Scientist: A phenylalanine beside a tyrosine stands out on our target, the ECF RNA polymerase sigma factor SigW from Planctomycetota. The second helix of a 63-residue minibinder lies against it.

The target is: MEDSQLVQLVLAAQGGDRDAFGSLVVQFESTVYAIVMKRLRNHAEASEVTQDVFIQAMRKLSQLNAPERFGGWLRQIAVRMSINRAVRRPNECIQSPDTFVVLDDEPENPLDKLLESERATELRGRLEQLGEVDRETLISFYFKGQSLKEMSHEFDRPIGTIKRRLHTARNRLREALLDLQSV

The starting binder is: DDDDDDDDEDLSEELREFMAKLKPKFRKVYSKYIPGIEEFSDEEVEDMIIKATLQYFGGYFPQ

This is the structural model for those sequences.
């Protein structure tokens, strides 16, 4: 697909043309699948995440200011959703009754091993000590998957303020991790 | 007077050094759950650490 044809499809899809979006899916589906598959190394998960990537892309397409950037923009969504899926995988493996037979050989959560801390309650308490703005900012960005523009609209604040809040909230979370790690 | 900007910058440098040490440890600890973890950049691993922390500590965060 030539770049001019890509731009035309993106503009049409932004205008609500669902056939145009379907053409974008056909054009990029194998690329998205490859990005996801080499990270997750599981065909069923990669197929599911690939579909979710296009669902998110469709919902957020109006936020893409430069249609020629669609490919790079889509790849960023694919990587982000691969991160989301990969991060959930240890919790699913550990909490499966059929998979976790020996209780004493492995930590229940690899994050405890990473931080050399076994205290989920202590760690949760530190997150609860974050200010409301910090928590809302992190939830919106990392779990709701909101763009800075979406957050700007939801919180009724300029994008520059949202960027500063995200930077501050990340650092405060990193500080909580540092404070919990054994010396 | 003092608005703690220097403190934030110092903590940012300390946090940067801490995160630089934490990222390879994360890759090692999580490699048995994420066989493709080497395909993620260091920046992406840092995002993984942040998200894993929020999932672990926020039992009411969306999954």
């Amino acid at each position: 697909m030539e770049d001019s044809q890509l731009v035309q499809l993106v503009l049409a899809a932004q205008g609500g043309d669902r056939d145009a979006f379907g053409s974008l899916v056909v054009q990029f589906e194998s690329t998205v699948y490859a990005i996801v598959m080499k990270r997750l190394r599981n065909h069923a998960e990669a197929s599911e995440v690939t579909q979710d990537v296009f669902i998110q892309a469709m919902r957020k397409l109006s936020q893409l200011n430069a249609p020629e950037r669609f490919g790079g923009w889509l790849r960023q969504i694919a990587v982000r959703m691969s991160i989301n899926r990969a991060v959930r995988r240890p919790n699913e493996c550990i909490q499966s009754p059929d998979t976790f037979v020996v209780l004493d050989d492995e930590p229940e959560n690899p994050l405890d091993k990473l931080l050399e801390s076994e205290r989920a309650t202590e760690l949760r308490g530190r997150l609860e000590q974050l200010g409301e703005v910090d928590r809302e900012t992190l939830i919106s960005f990392y779990f709701k998957g909101q763009s800075l523009k979406e957050m700007s609209h939801e919180f009724d604040r300029p994008i520059g303020t949202i960027k500063r809040r995200l930077h501050t909230a990340r650092n405060r979370l990193r500080e909580a991790l540092l404070d919990l790690q054994s010396v | 007077d003092d608005d703690d900007d220097d403190d934030d910058e110092d903590l940012s440098e300390e946090l940067r050094e801490f995160m630089a040490k934490l990222k390879p440890k994360f890759r090692k600890v999580y490699s048995k759950y994420i066989p493709g973890i080497e395909e993620f950049s260091d920046e992406e691993v840092e995002d993984m650490i942040i998200k894993a922390t929020l999932q672990y500590f926020g039992g009411y965060f969306p999954q």

How is each mutant judged?

Colleague: Structures and outcomes all come from a prediction model's assessment of the interface, with nothing measured in a lab.

Scientist: What do Y30F and K32L in the binder's first helix do, with E39M in the connecting loop?

Colleague: They are predicted to weaken binding. F30 still touches target P90 and P110, but L32 loses the salt bridge to target E106, and M39 stops packing against target R39 while keeping its backbone hydrogen bond. Either loss could contribute.

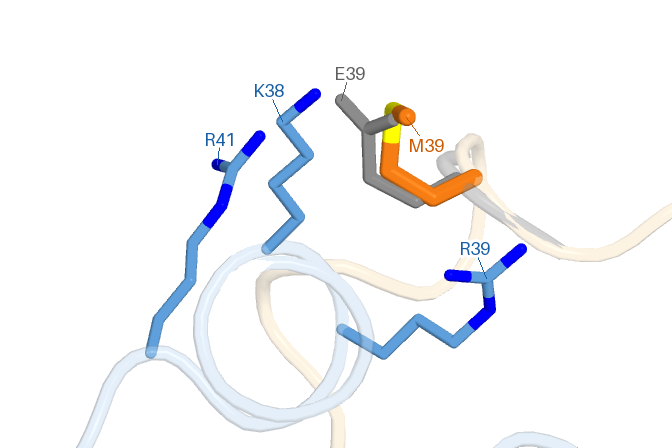
E39M near target K38, R39 and R41, with the old side chain gray, the new one orange and target residues blue. These views use one predicted model apiece and draw its polar contacts as dashes; a bond that most other predictions lack is treated as absent in the text.

Scientist: What about E39Q, with Q55Y in the second helix and F61Q in the tail?

Colleague: That mutant ranks about level, so the starting design remains the current lead. Y55 adds contact with target V87 and a hydrogen bond to N91, while Q61 leaves target F143. Gains and losses may cancel.

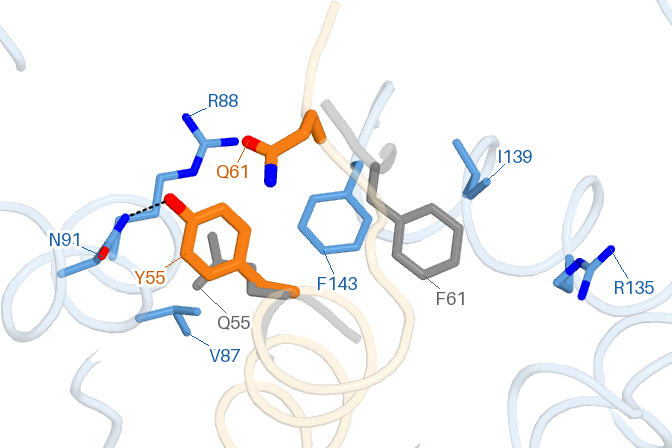
Q55Y and F61Q with target V87, R88, N91 and F143.

Scientist: And F57Y, at the end of the second helix, with F61Y?

Colleague: Predicted affinity hardly moves. Y57's added hydroxyl can hydrogen-bond to target D112, but binder Y56 loses that partner. Y61 trades target F143 for N91.

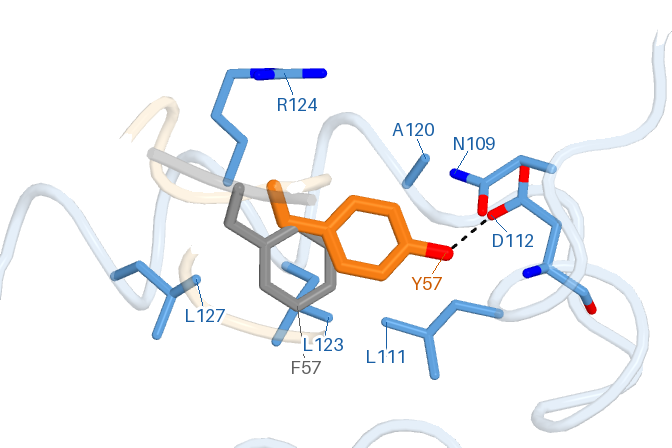
F57Y among target L111, D112, A120 and L123.

Scientist: How about F18L in the first helix, with I50F and K51L in the second?

Colleague: The ranking is essentially unchanged. L18 keeps target L177, L178 and Q181, and the larger F50 also reaches target R174. L51 swaps hydrogen bonds to target N84 and Y142 for packing, suggesting those bonds are dispensable.

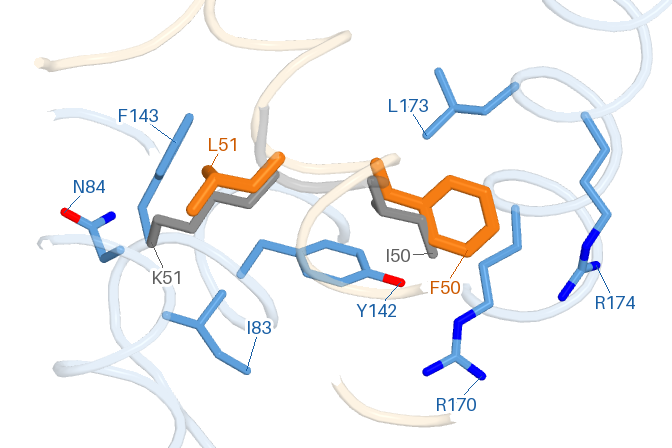
K51L and I50F with target N84, Y142, F143 and R174.

Scientist: What happens with E44Y and F57L, both in the second helix?

Colleague: The modelled interaction gets far weaker. In the current lead, E44 lies against target V79 and I83, and F57 sits among target L111, L123 and L127. The mutant cannot be placed reliably, so its contacts offer no explanation.

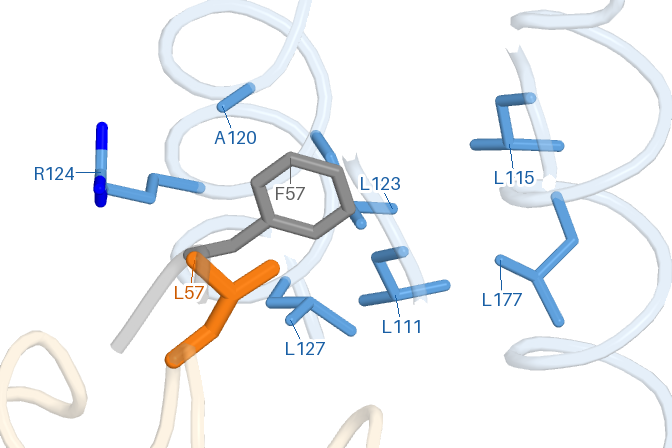
F57L with target L111, L123, R124 and L127.

Scientist: Suppose the loop replacement F40W joins K51M and F57Y?

Colleague: It ranks much like the current lead. W40 exchanges target S82 for A86, M51 packs against target N84 and Y142 instead of hydrogen-bonding, and Y57 bonds to target N109 and D112. Small losses elsewhere may offset any gain.

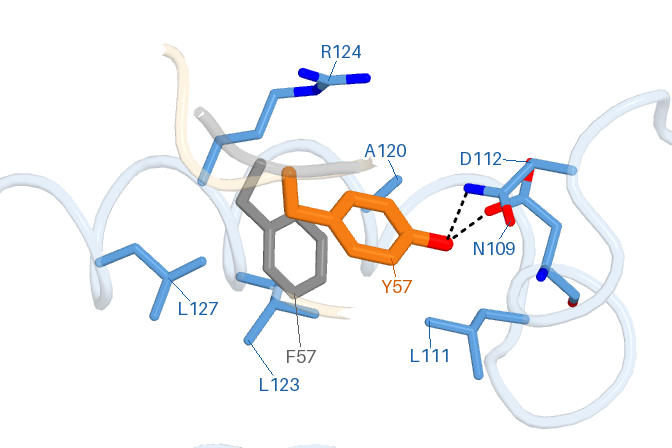
F57Y beside target N109, L111, D112 and R124.

Scientist: And L11R, just before the first helix, with F40L?

Colleague: Predicted affinity decreases sharply. L11 only grazes target E175, whereas F40 rests on target R39, S82 and I83. A smaller side chain or an added positive charge could be responsible, but there is no trustworthy pose to inspect.

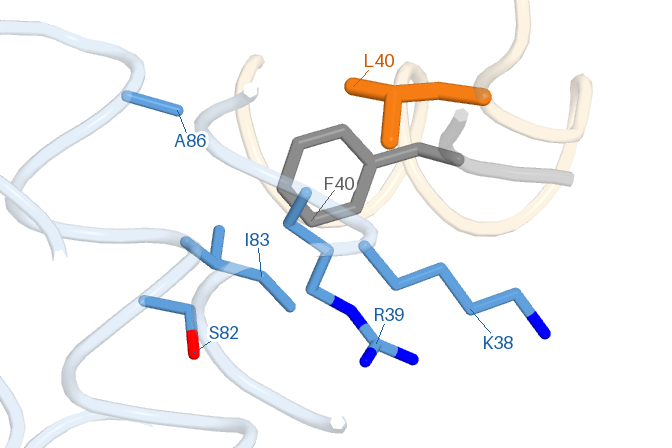
F40L near target R39, S82, I83 and A86.

Scientist: What do E44D and Q55M give?

Colleague: This mutant ranks higher and becomes the current lead. The shorter D44 keeps target I83 but leaves V79, and M55 keeps target R88 while shifting from F143 to V87. Methionine may suit that nonpolar valine, though neither replacement is tested alone.

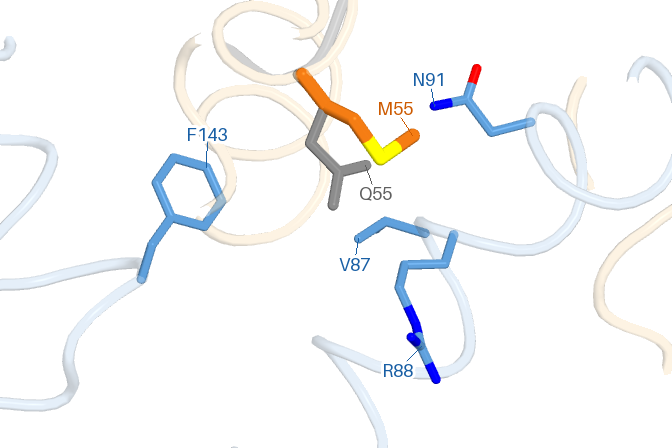
Q55M with target V87, R88 and F143.

Scientist: On that background, what about L11M, K51M and F57Y?

Colleague: Together they are predicted to strengthen binding, and all carry forward. M11 reaches target R174. M51 gives up a hydrogen bond to lie against target N84, V87, Y142 and F143. Y57 hydrogen-bonds to target D112, with its ring among L111, L115 and L123. K51M and F57Y brought no gain alongside F40W, so context or M11 probably matters.

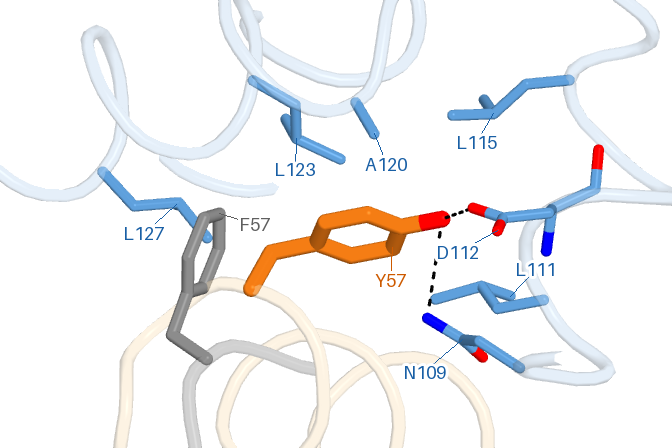
F57Y near target L111, D112, L115 and L123, with the old binder laid onto the new pose.

Scientist: And F40W with M48A in the second helix?

Colleague: The modelled interaction gets stronger, making this the current lead. W40 keeps target R39, I83 and A86, A48 only brushes the I83 that methionine packed against, and binder D44 gains a salt bridge to target R39. Trimming one side chain may accommodate the larger ring, but the credit is shared.

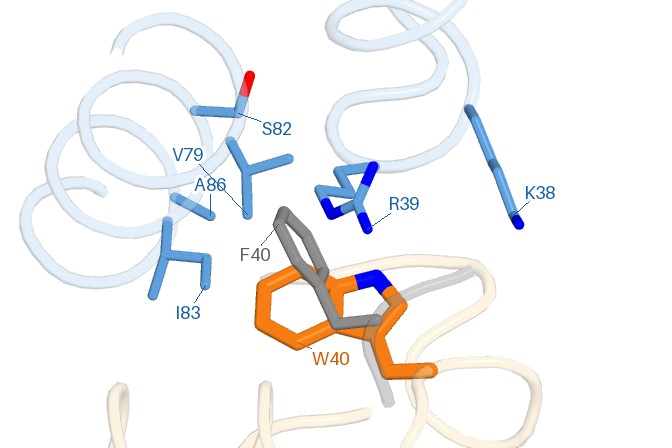
F40W against target R39, I83 and A86.

Scientist: What of D2V near the N-terminus, E14M in the first helix and P35G in the loop?

Colleague: That mutant ranks far lower. V2 and G35 lose faint contacts, M14 loosens from target L178, and binder D7 loses salt bridges to target R170 and R174. Glycine might also make the loop too flexible, but the cause is unresolved.

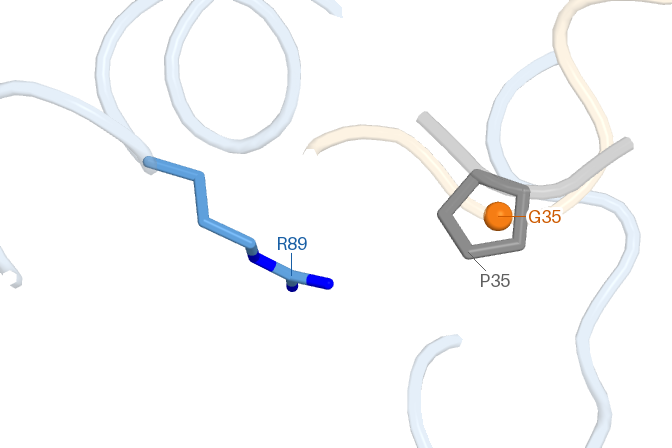
P35G near target R89.

Scientist: How do D3M and D7S in the acidic N-terminal stretch fare, with Y33W in the first helix?

Colleague: Predicted binding stays about the same. M3 leaves target K149, and W33 keeps target P90 and P110. S7 loses the arginine salt bridges, but binder D4 pairs with target R170, perhaps compensating.

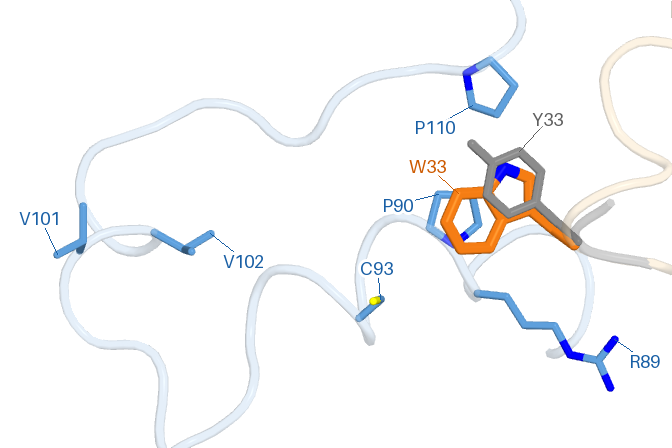
Y33W with target R89, P90 and P110.

Scientist: And K25M and I49N, one in each helix, with E39H?

Colleague: Predicted affinity decreases. M25 settles against target L114, but H39 loses the salt bridge to target R41, and binder D7 loses its bridges too. Position 49 skims target L177 either way, though asparagine generally suits helices less well.

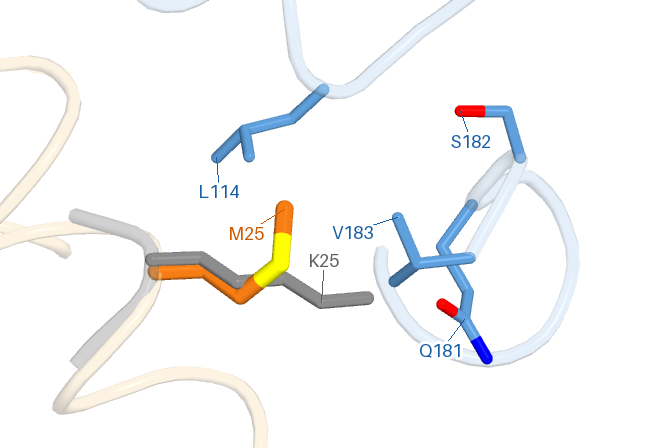
K25M near target L114 and Q181.

Scientist: What about D4E and D7F?

Colleague: The ranking holds roughly steady. E4 has no lasting contact, and F7 exchanges salt bridges for packing against target K163, R164 and H167, so those bridges look replaceable.

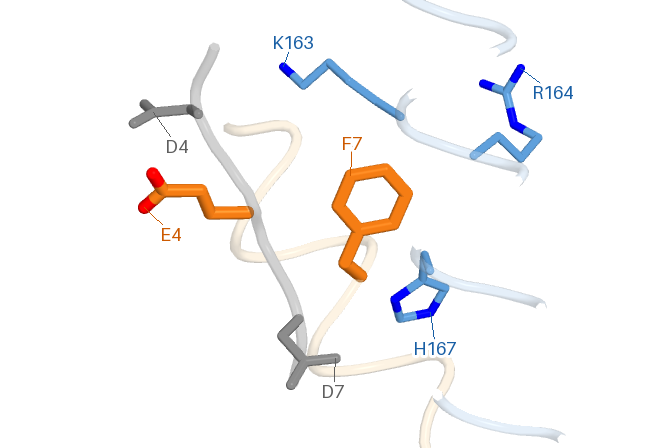
D7F and D4E near target K163, R164 and H167, with the old binder laid onto the new pose.

Scientist: What follows from I34M in the loop with M51R?

Colleague: The modelled interaction gets weaker. M34 adds target V87 to its A86 contact. R51 keeps most of methionine's packing but brings a positive charge near target R80, so repulsion is plausible.

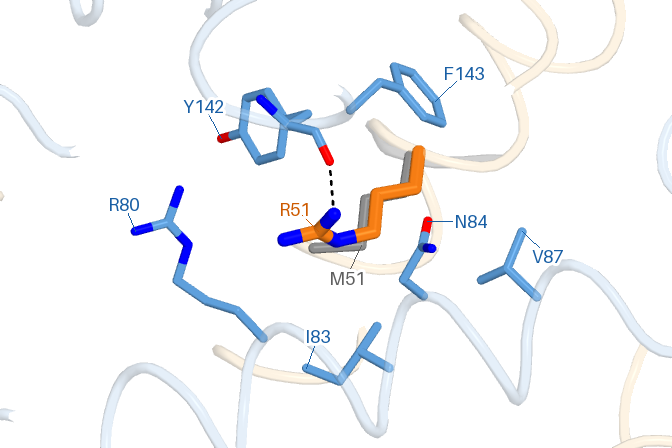
M51R among target R80, N84, Y142 and F143.

Scientist: And D3Q with M11Q?

Colleague: There is little predicted change. Q3 moves from target K149 to a backbone hydrogen bond with K163, and Q11 bonds to target N171. Binder D4 again takes over target R170 from D7.

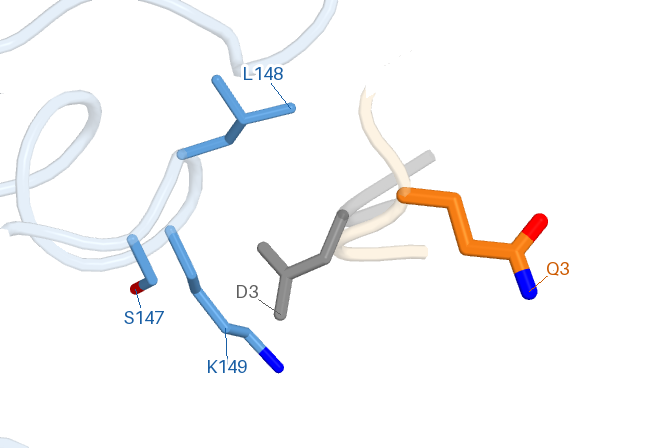
D3Q near target S147, L148 and K149.

Scientist: What if W40F and M51K restore the original residues?

Colleague: They are predicted to weaken binding greatly. F40 touches the same residues as tryptophan, but binder D44 loses its bridge to target R39. K51 regains the hydrogen bond to target N84 while leaving R80 and I83. Both ring size and charge may matter.

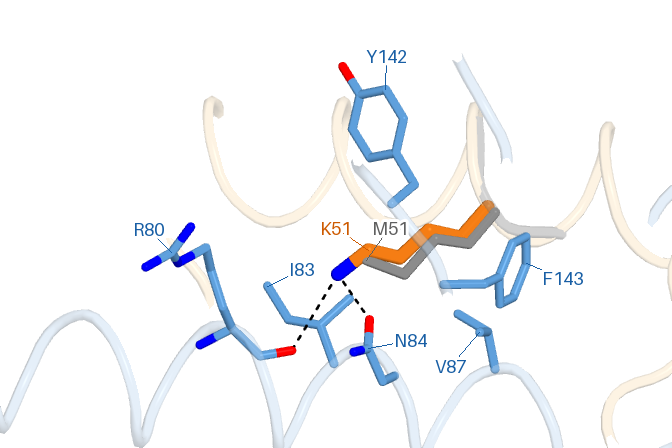
M51K with target R80, I83, N84 and Y142.

Scientist: Which design ranks highest overall?

Colleague: The one carrying L11M, F40W, E44D, M48A, K51M, Q55M and F57Y. It ranks far above the start, with a confidently predicted interface.

Its sequence is: DDDDDDDDEDMSEELREFMAKLKPKFRKVYSKYIPGIEEWSDEDVEDAIIMATLMYYGGYFPQ

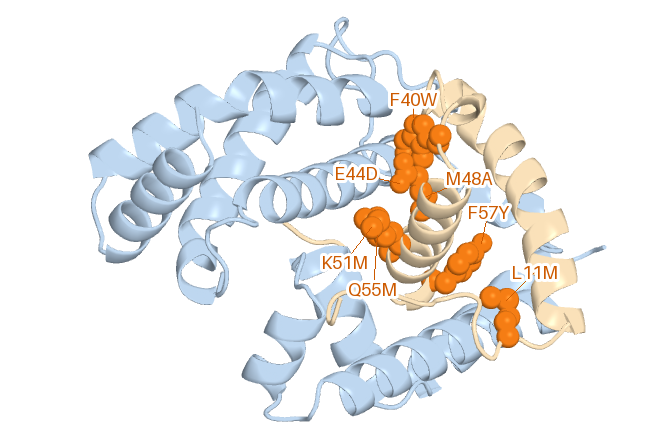
The final complex, with the target pale blue, the binder pale orange and side chains that differ from the start as orange spheres.

Scientist: So what does this target want from a binder?

Colleague: The predictions favor broad nonpolar packing by both helices. Binder L15 and F18 cover target L178, binder V29, Y30 and Y33 surround target P110, and binder I50 and L54 meet target Y142, F143 and L173.

They also favor tryptophan at binder position 40 paired with alanine at 48, aspartate at 44 near target R39, flexible uncharged side chains at 51 and 55 beside target F143, and an aromatic ring at 57 that can hydrogen-bond to target D112. These preferences are inferred from grouped replacements.

Binder positions 3, 4 and 7 appear tolerant. The predictions argue against positive charge at 51 and, less certainly, against leucine at 40 or 57 and glycine at 35.